# Side-chain swaps in a minibinder against a mannose-6-phosphate isomerase domain

The surface this binder covers is mostly a single beta strand at the start of the target's sequence, together with the loop after it and a small neighbouring patch. The target is a mannose-6-phosphate isomerase type II C-terminal domain-containing protein from the Parcubacteria group.

Target sequence: MEEFYSKDILIGIKVSSFSSGTHPITNSSESIQIITLKQPVGTEVKIHGHRPENRVTTTLQECLIVKKGKIKIELYGQDKKHVTDIIINAGEFFILLNGIWAVHFLEDSEVVEVKNGPYKDDKISIEL

Starting binder, 63 residues: LFVHVRPVGKSRLLRISGEKEEIDAAFPKVKARFPNAERDKKGAIIVEVKSKEEMAQVFELIK

Structure prediction before any mutation:
Amino acid sequence: MEEFYSKDILIGIKVSSFSSGTHPITNSSESIQIITLKQPVGTEVKIHGHRPENRVTTTLQECLIVKKGKIKIELYGQDKKHVTDIIINAGEFFILLNGIWAVHFLEDSEVVEVKNGPYKDDKISIEL
Amino acid sequence: LFVHVRPVGKSRLLRISGEKEEIDAAFPKVKARFPNAERDKKGAIIVEVKSKEEMAQVFELIK
Repeated sequence: MEEFYSKDILIGIKVSSFSSGTHPITNSSESIQIITLKQPVGTEVKIHGHRPENRVTTTLQECLIVKKGKIKIELYGQDKKHVTDIIINAGEFFILLNGIWAVHFLEDSEVVEVKNGPYKDDKISIEL
Repeated sequence: LFVHVRPVGKSRLLRISGEKEEIDAAFPKVKARFPNAERDKKGAIIVEVKSKEEMAQVFELIK
């Protein structure tokens, strides 16, 4: 996986391929918990559930999973300085942990966006 | 300064970019600790580190 820092702050992660096994991608303290699984046929995750827990998060974090097509991410630090542009192809995903971004659809695309809840009307426009 | 980290085998390749003045000030410090550090065609610092501990040292040097 590729990591993107503004100073010493991890702002984003690109995942292009999966390692065999189960791999937490985000640190356990992050609002969004992303885990990759690459398992052979016949592997079972046995029937289970999760006990209720009080879960409080403040920072909104997002994951874009490209099912079809291609997107470009313009990535910025919180200081509004451009870091880089990142291409995400079908089968890849990008996690925004901290920072500012713009997203361009380079092809007709199908993308899953995952973020911590509940939903709030919290979007702010950023002028550069 | 911005850092792009890519895995390379068991190592990590760091590309450090940003304002020219910041890069120019950072490069001698990184080069002194990591002699194989180089500049790419766009002036960014390229350095390979072998561990998370070495990566933390780079972050400290470029503060």

The binder's first strand pairs with that target strand. Binder L1, V3 and V5 make backbone hydrogen bonds to target K7, Y5 and E3, respectively, while F59, on the binder's second helix, rests against target Y5, K7 and D8.

All structures and binding effects here are model predictions, and experiments might disagree.

## P7V

What happens when valine replaces proline in the binder's first strand?

Result: The swap is predicted to be beneficial. V7 keeps proline's contact with target M1 and adds a backbone hydrogen bond to it. Valine has the backbone NH that proline lacks, so it probably extends the strand pairing. This mutant becomes the best design so far.

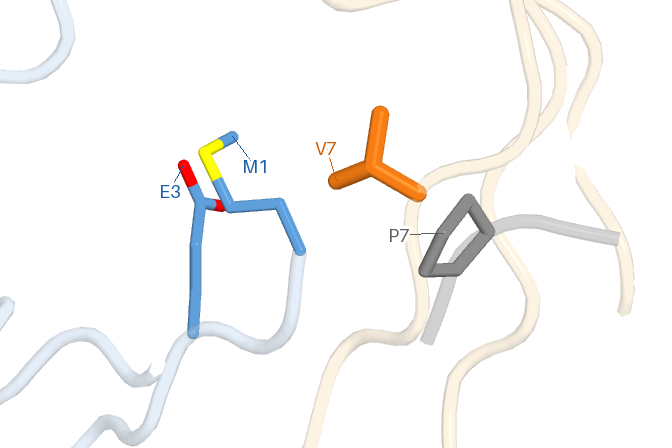
P7V beside target M1 and E3, with the old side chain in gray, the new one in orange and target residues in blue. Dashes in these pictures mark polar contacts in a single prediction; the discussion ignores those that don't recur across predictions.

## V7M and F59S

How does the binder fare with methionine at 7 and serine at 59?

Result: This pair is predicted to be strongly deleterious. M7 keeps the backbone bond to target M1 and also reaches target E3. On the helix, S59 hydrogen-bonds to target D8 but gives up the contact with target Y5. Losing that aromatic contact is a plausible cause, though neither swap is tested alone.

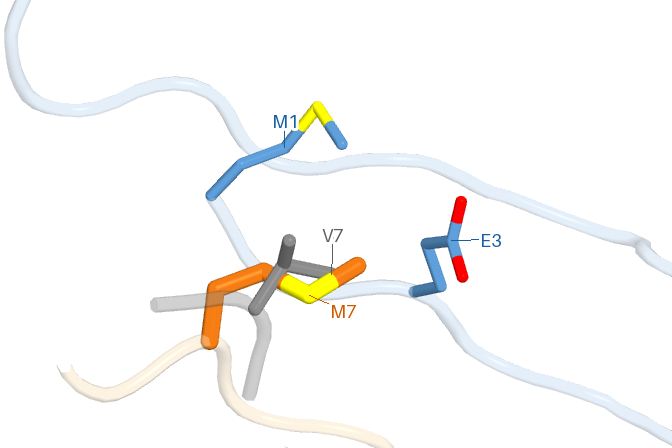
V7M with target M1 and E3.

## H4G and F59Y

What if strand residue H4 loses its side chain while F59 gains a hydroxyl?

Result: A strongly deleterious effect is predicted. The mutant cannot be placed reliably on the target, so its contacts are unknown. Glycine cannot reproduce histidine's side-chain contacts with target E2 and F4, but either swap could be responsible.

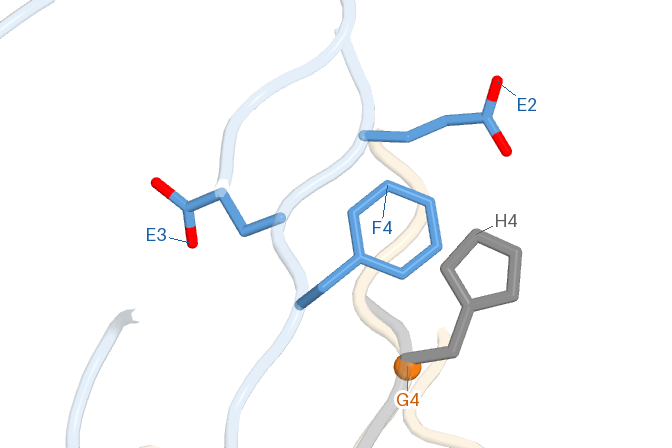
H4G laid onto the earlier design's pose, near target E2, E3 and F4.

## R6H and F59Q

What do histidine at strand position 6 and glutamine at 59 do?

Result: Together they are predicted to be deleterious. H6 hydrogen-bonds to target E2, which arginine only grazed, while Q59 merely brushes target Y5, K7 and D8. Elsewhere, binder V7 meets target E3, M55 meets target Y5, and K63 forms a salt bridge with target D8. These gains may be too little to replace the phenyl ring.

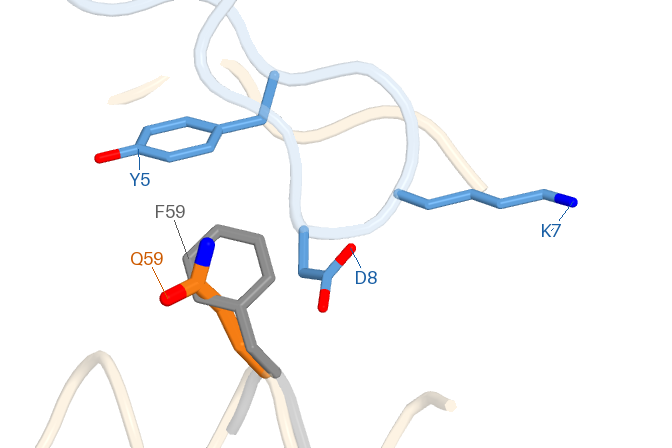
F59Q with target Y5, K7 and D8.

## M55Q

How does a polar glutamine compare with methionine on the second helix?

Result: This mutant is predicted to be strongly deleterious. M55 makes only glancing contact with target E3 and Y5, yet the swap leaves no dependable model of the complex. Those light contacts do not explain so large an effect.

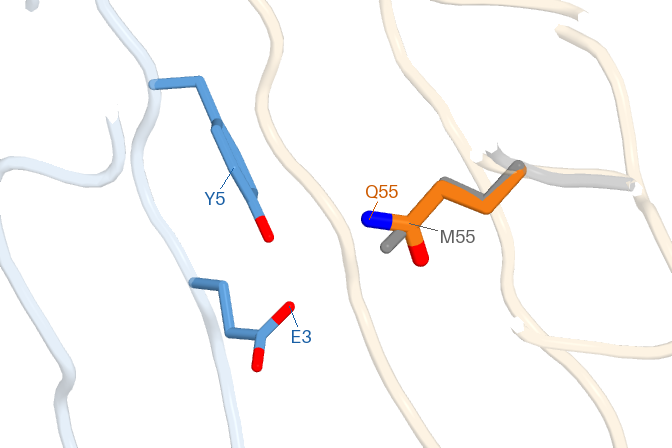
M55Q overlaid on the earlier design's pose, beside target E3 and Y5.

## V5I and R6W

What comes of enlarging two neighbours in the first strand?

Result: The prediction is deleterious. Like valine, I5 bonds to the backbone of target E3 and touches target Y5, while W6 gains a hydrogen bond and closer contact with target E2. However, binder V3 loses its side-chain contact with target Y5, suggesting that the added bulk disturbs the fit nearby.

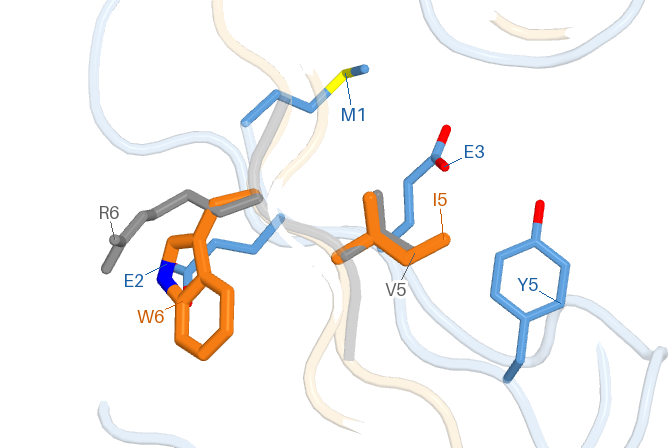
V5I and R6W with target M1, E2, E3 and Y5.

## F2Y, V5W and M55K

How do two larger strand residues combine with a lysine on the helix?

Result: The trio is predicted to be strongly deleterious. Y2 keeps target S6 and V83 but loses target K81, and W5 leans on target E3 instead of target Y5. K55 gains a salt bridge to target E3 and a hydrogen bond to target Y5. The new polar bonds may not repay the lost nonpolar contacts.

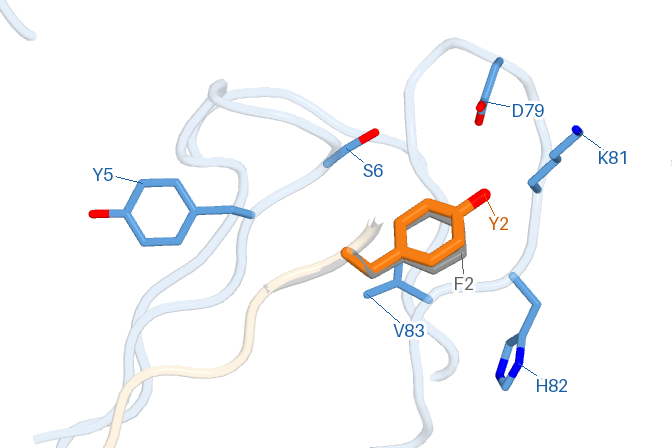
F2Y among target Y5, S6, D79, K81, H82 and V83.

## F2Y, R6K and F59Y

What is the effect of three chemically conservative swaps across the strand and helix?

Result: They are predicted to be strongly deleterious. Both phenylalanines previously lay against the target, F2 at its S6, K81 and V83, and F59 at its Y5 and D8. With no trustworthy bound arrangement for the mutant, the loss cannot be traced to one contact.

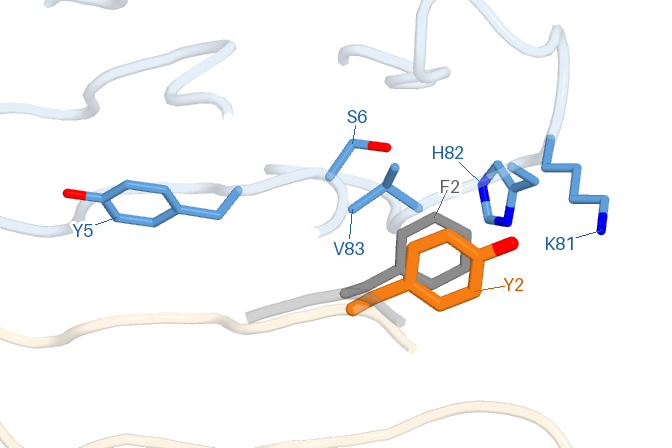
F2Y with target Y5, S6, K81, H82 and V83.

## H4N

Can asparagine stand in for histidine in the first strand?

Result: The swap is predicted to be strongly deleterious. N4 still hydrogen-bonds to target E2 and touches target F4, but it no longer lies snugly against that glutamate. Binder V3 also loses its side-chain contact with target Y5. Histidine's ring seems to supply a fit that the hydrogen bond alone does not.

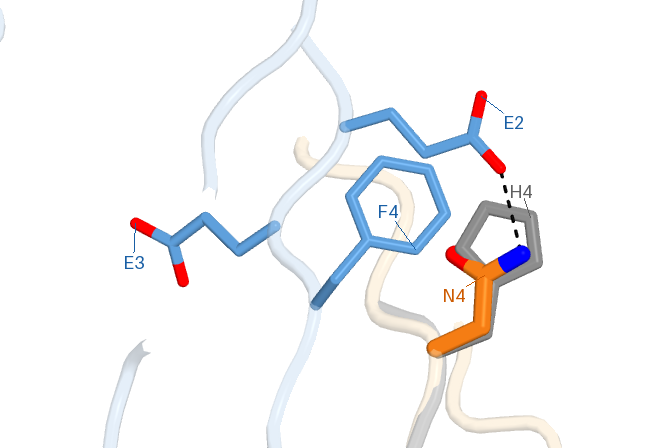
H4N with target E2, E3 and F4.

## H4N and V7Q

What changes when that asparagine comes with glutamine at 7?

Result: Here too the predicted effect is strongly deleterious. N4 adds a hydrogen bond to the backbone of target E3 but again lacks histidine's close fit against target E2. Q7 keeps the backbone bond to target M1 while losing the side-chain contact, which plausibly suits a nonpolar residue better.

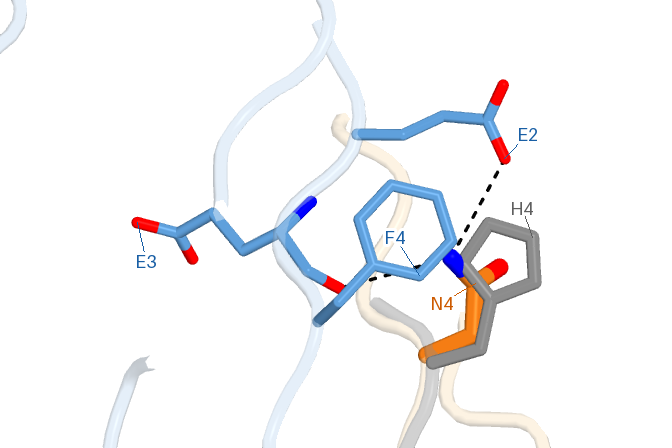
H4N in the double mutant, beside target E2, E3 and F4.

## L1S

Does it matter if the binder's opening leucine becomes serine?

Result: The swap is predicted to be neutral. Both residues hold target K7 through a backbone hydrogen bond, which probably explains why this loop position accepts the change. The P7V mutant remains the best design so far.

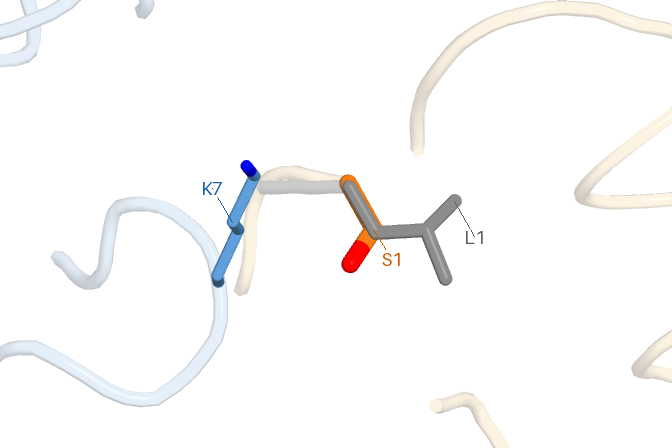
L1S beside target K7.

## F59Y

What does tyrosine at 59 do by itself?

Result: On its own, it is predicted to be strongly deleterious. The binder no longer has a reliable position on the target. One possibility is that the space F59 fills against target Y5 and D8 cannot accommodate an added hydroxyl. This swap could be enough to account for the earlier mutants that carry it.

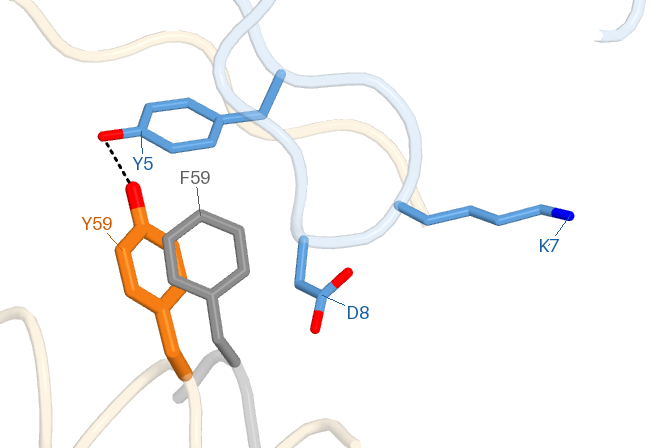
F59Y with target Y5, K7 and D8.

## F2D, V7R and F59Y

What if charges at both ends of the first strand accompany that tyrosine?

Result: The combination is predicted to be strongly deleterious. It replaces nonpolar side chains that met target V83, M1 and Y5, and no credible complex emerges. Since F59Y alone does similar harm, this says little about either charge.

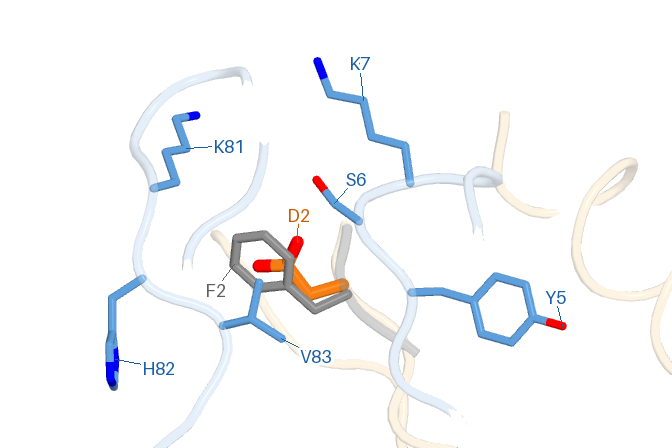
F2D near target Y5, S6, K7, K81, H82 and V83.

## M55I

How does isoleucine, another nonpolar residue, do at helix position 55?

Result: A strongly deleterious outcome is predicted. The binder's placement becomes uncertain, which methionine's faint contacts with target E3 and Y5 do not explain. Isoleucine branches close to the backbone and may sit poorly in this helix.

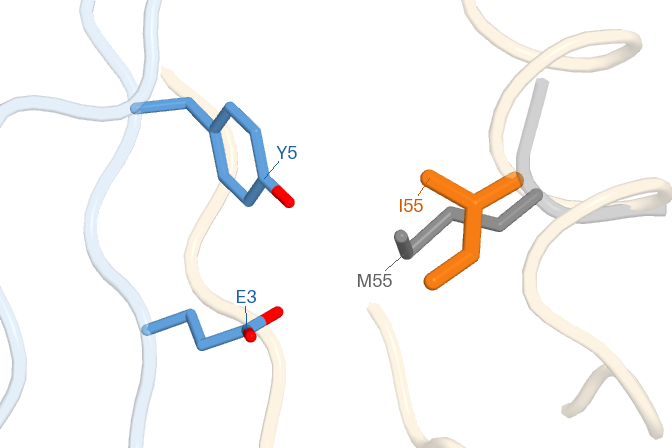
M55I with target E3 and Y5.

## R15K and M55Q

What happens when glutamine at 55 is paired with lysine in the second strand?

Result: The pair is predicted to be beneficial. Q55 hydrogen-bonds to target Y5, which methionine only skimmed, and binder R12 gains a salt bridge to target E3. Neither R15 nor K15 makes lasting contact with the target.

M55Q alone is strongly deleterious in the predictions, so R15K makes the difference here, perhaps indirectly, by altering how nearby side chains settle. Its value without Q55 is unknown. Both swaps join P7V in the best design so far.

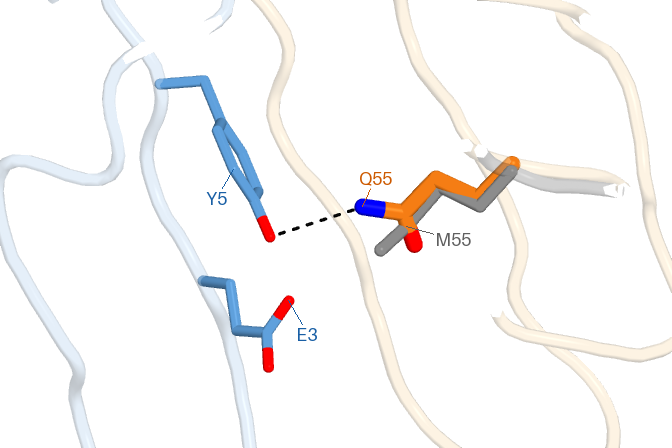
M55Q in the double mutant, with target E3 and Y5.

## L1G, K10Q and K63R

How does the binder respond to swaps at three loop positions?

Result: This set is predicted to be strongly deleterious. Beforehand, L1 bonded to the backbone of target K7, K10 had no persistent target contact, and K63 just reached target D8. The mutant cannot be positioned with confidence, and those sparse contacts offer no clear reason.

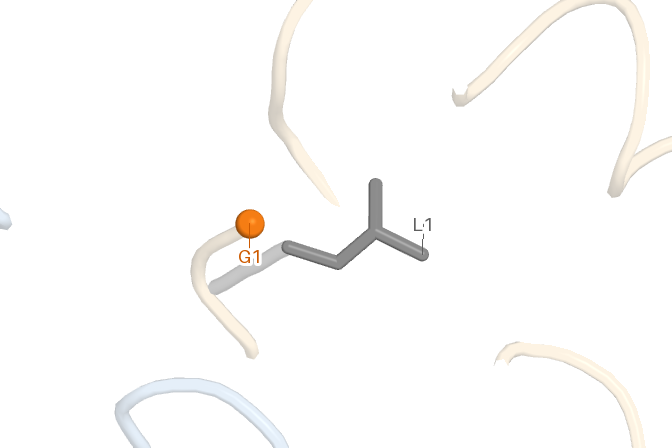
L1G laid onto the earlier design's pose, with no target residue close enough to draw.

## L1Q, R6V and K63R

What about glutamine and arginine at the binder's two ends, with valine at 6?

Result: These swaps are predicted to be beneficial. Q1 keeps the backbone bond to target K7. R6 had formed a salt bridge with target E2 in the best design so far, whereas V6 only grazes target M1 and E2, and R63 loses lysine's faint contact with target D8.

The contacts do not explain the gain. Valine's preference for beta strands might help, but its contribution is not isolated. All three swaps are kept.

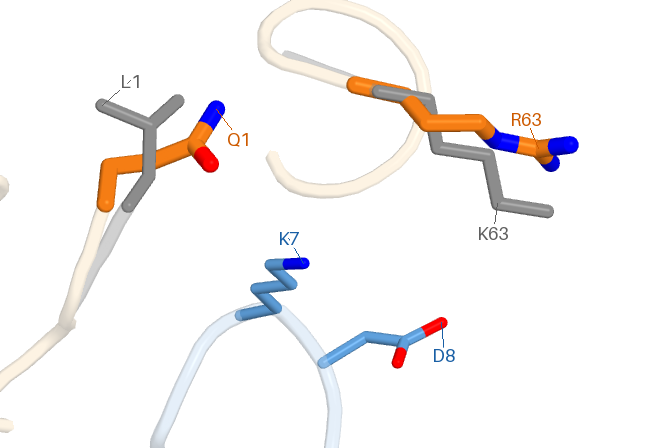
L1Q and K63R with target K7 and D8.

## What this target wants from a binder

The best design overall carries L1Q, R6V, P7V, R15K, M55Q and K63R. It is predicted to be far better than the starting binder, and its interface is modelled with confidence.

Final sequence: QFVHVVVVGKSRLLKISGEKEEIDAAFPKVKARFPNAERDKKGAIIVEVKSKEEQAQVFELIR

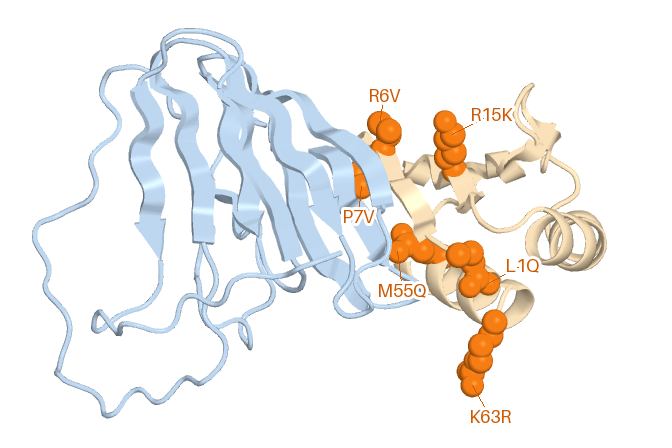
The final complex, with the target in pale blue, the binder in pale orange and side chains that differ from the start as orange spheres.

The predictions favor a binder that pairs along the target's opening strand, with backbone bonds from binder positions 1, 3, 5 and 7 to target K7, Y5, E3 and M1. Valines suit 3 and 5, where they meet target Y5, and valine is preferred to proline at 7, against target M1. Histidine at 4 fits target E2 and F4, and phenylalanine at 2 covers target V83. Position 1 accepts leucine, serine or glutamine.

From the helix, the favored arrangement puts phenylalanine at 59 against target Y5 and D8. Glutamine at 55 adds a hydrogen bond to that same tyrosine, but is favored only alongside binder K15, a pairing that also brings binder R12 to target E3.

The predictions argue against tyrosine at 59, asparagine at 4 and isoleucine at 55. With less certainty, because the swaps come in groups, they also disfavor smaller polar residues at 59 and extra bulk at 5. Above all, they discourage giving up nonpolar contact with target Y5, even when new hydrogen bonds or salt bridges appear in exchange.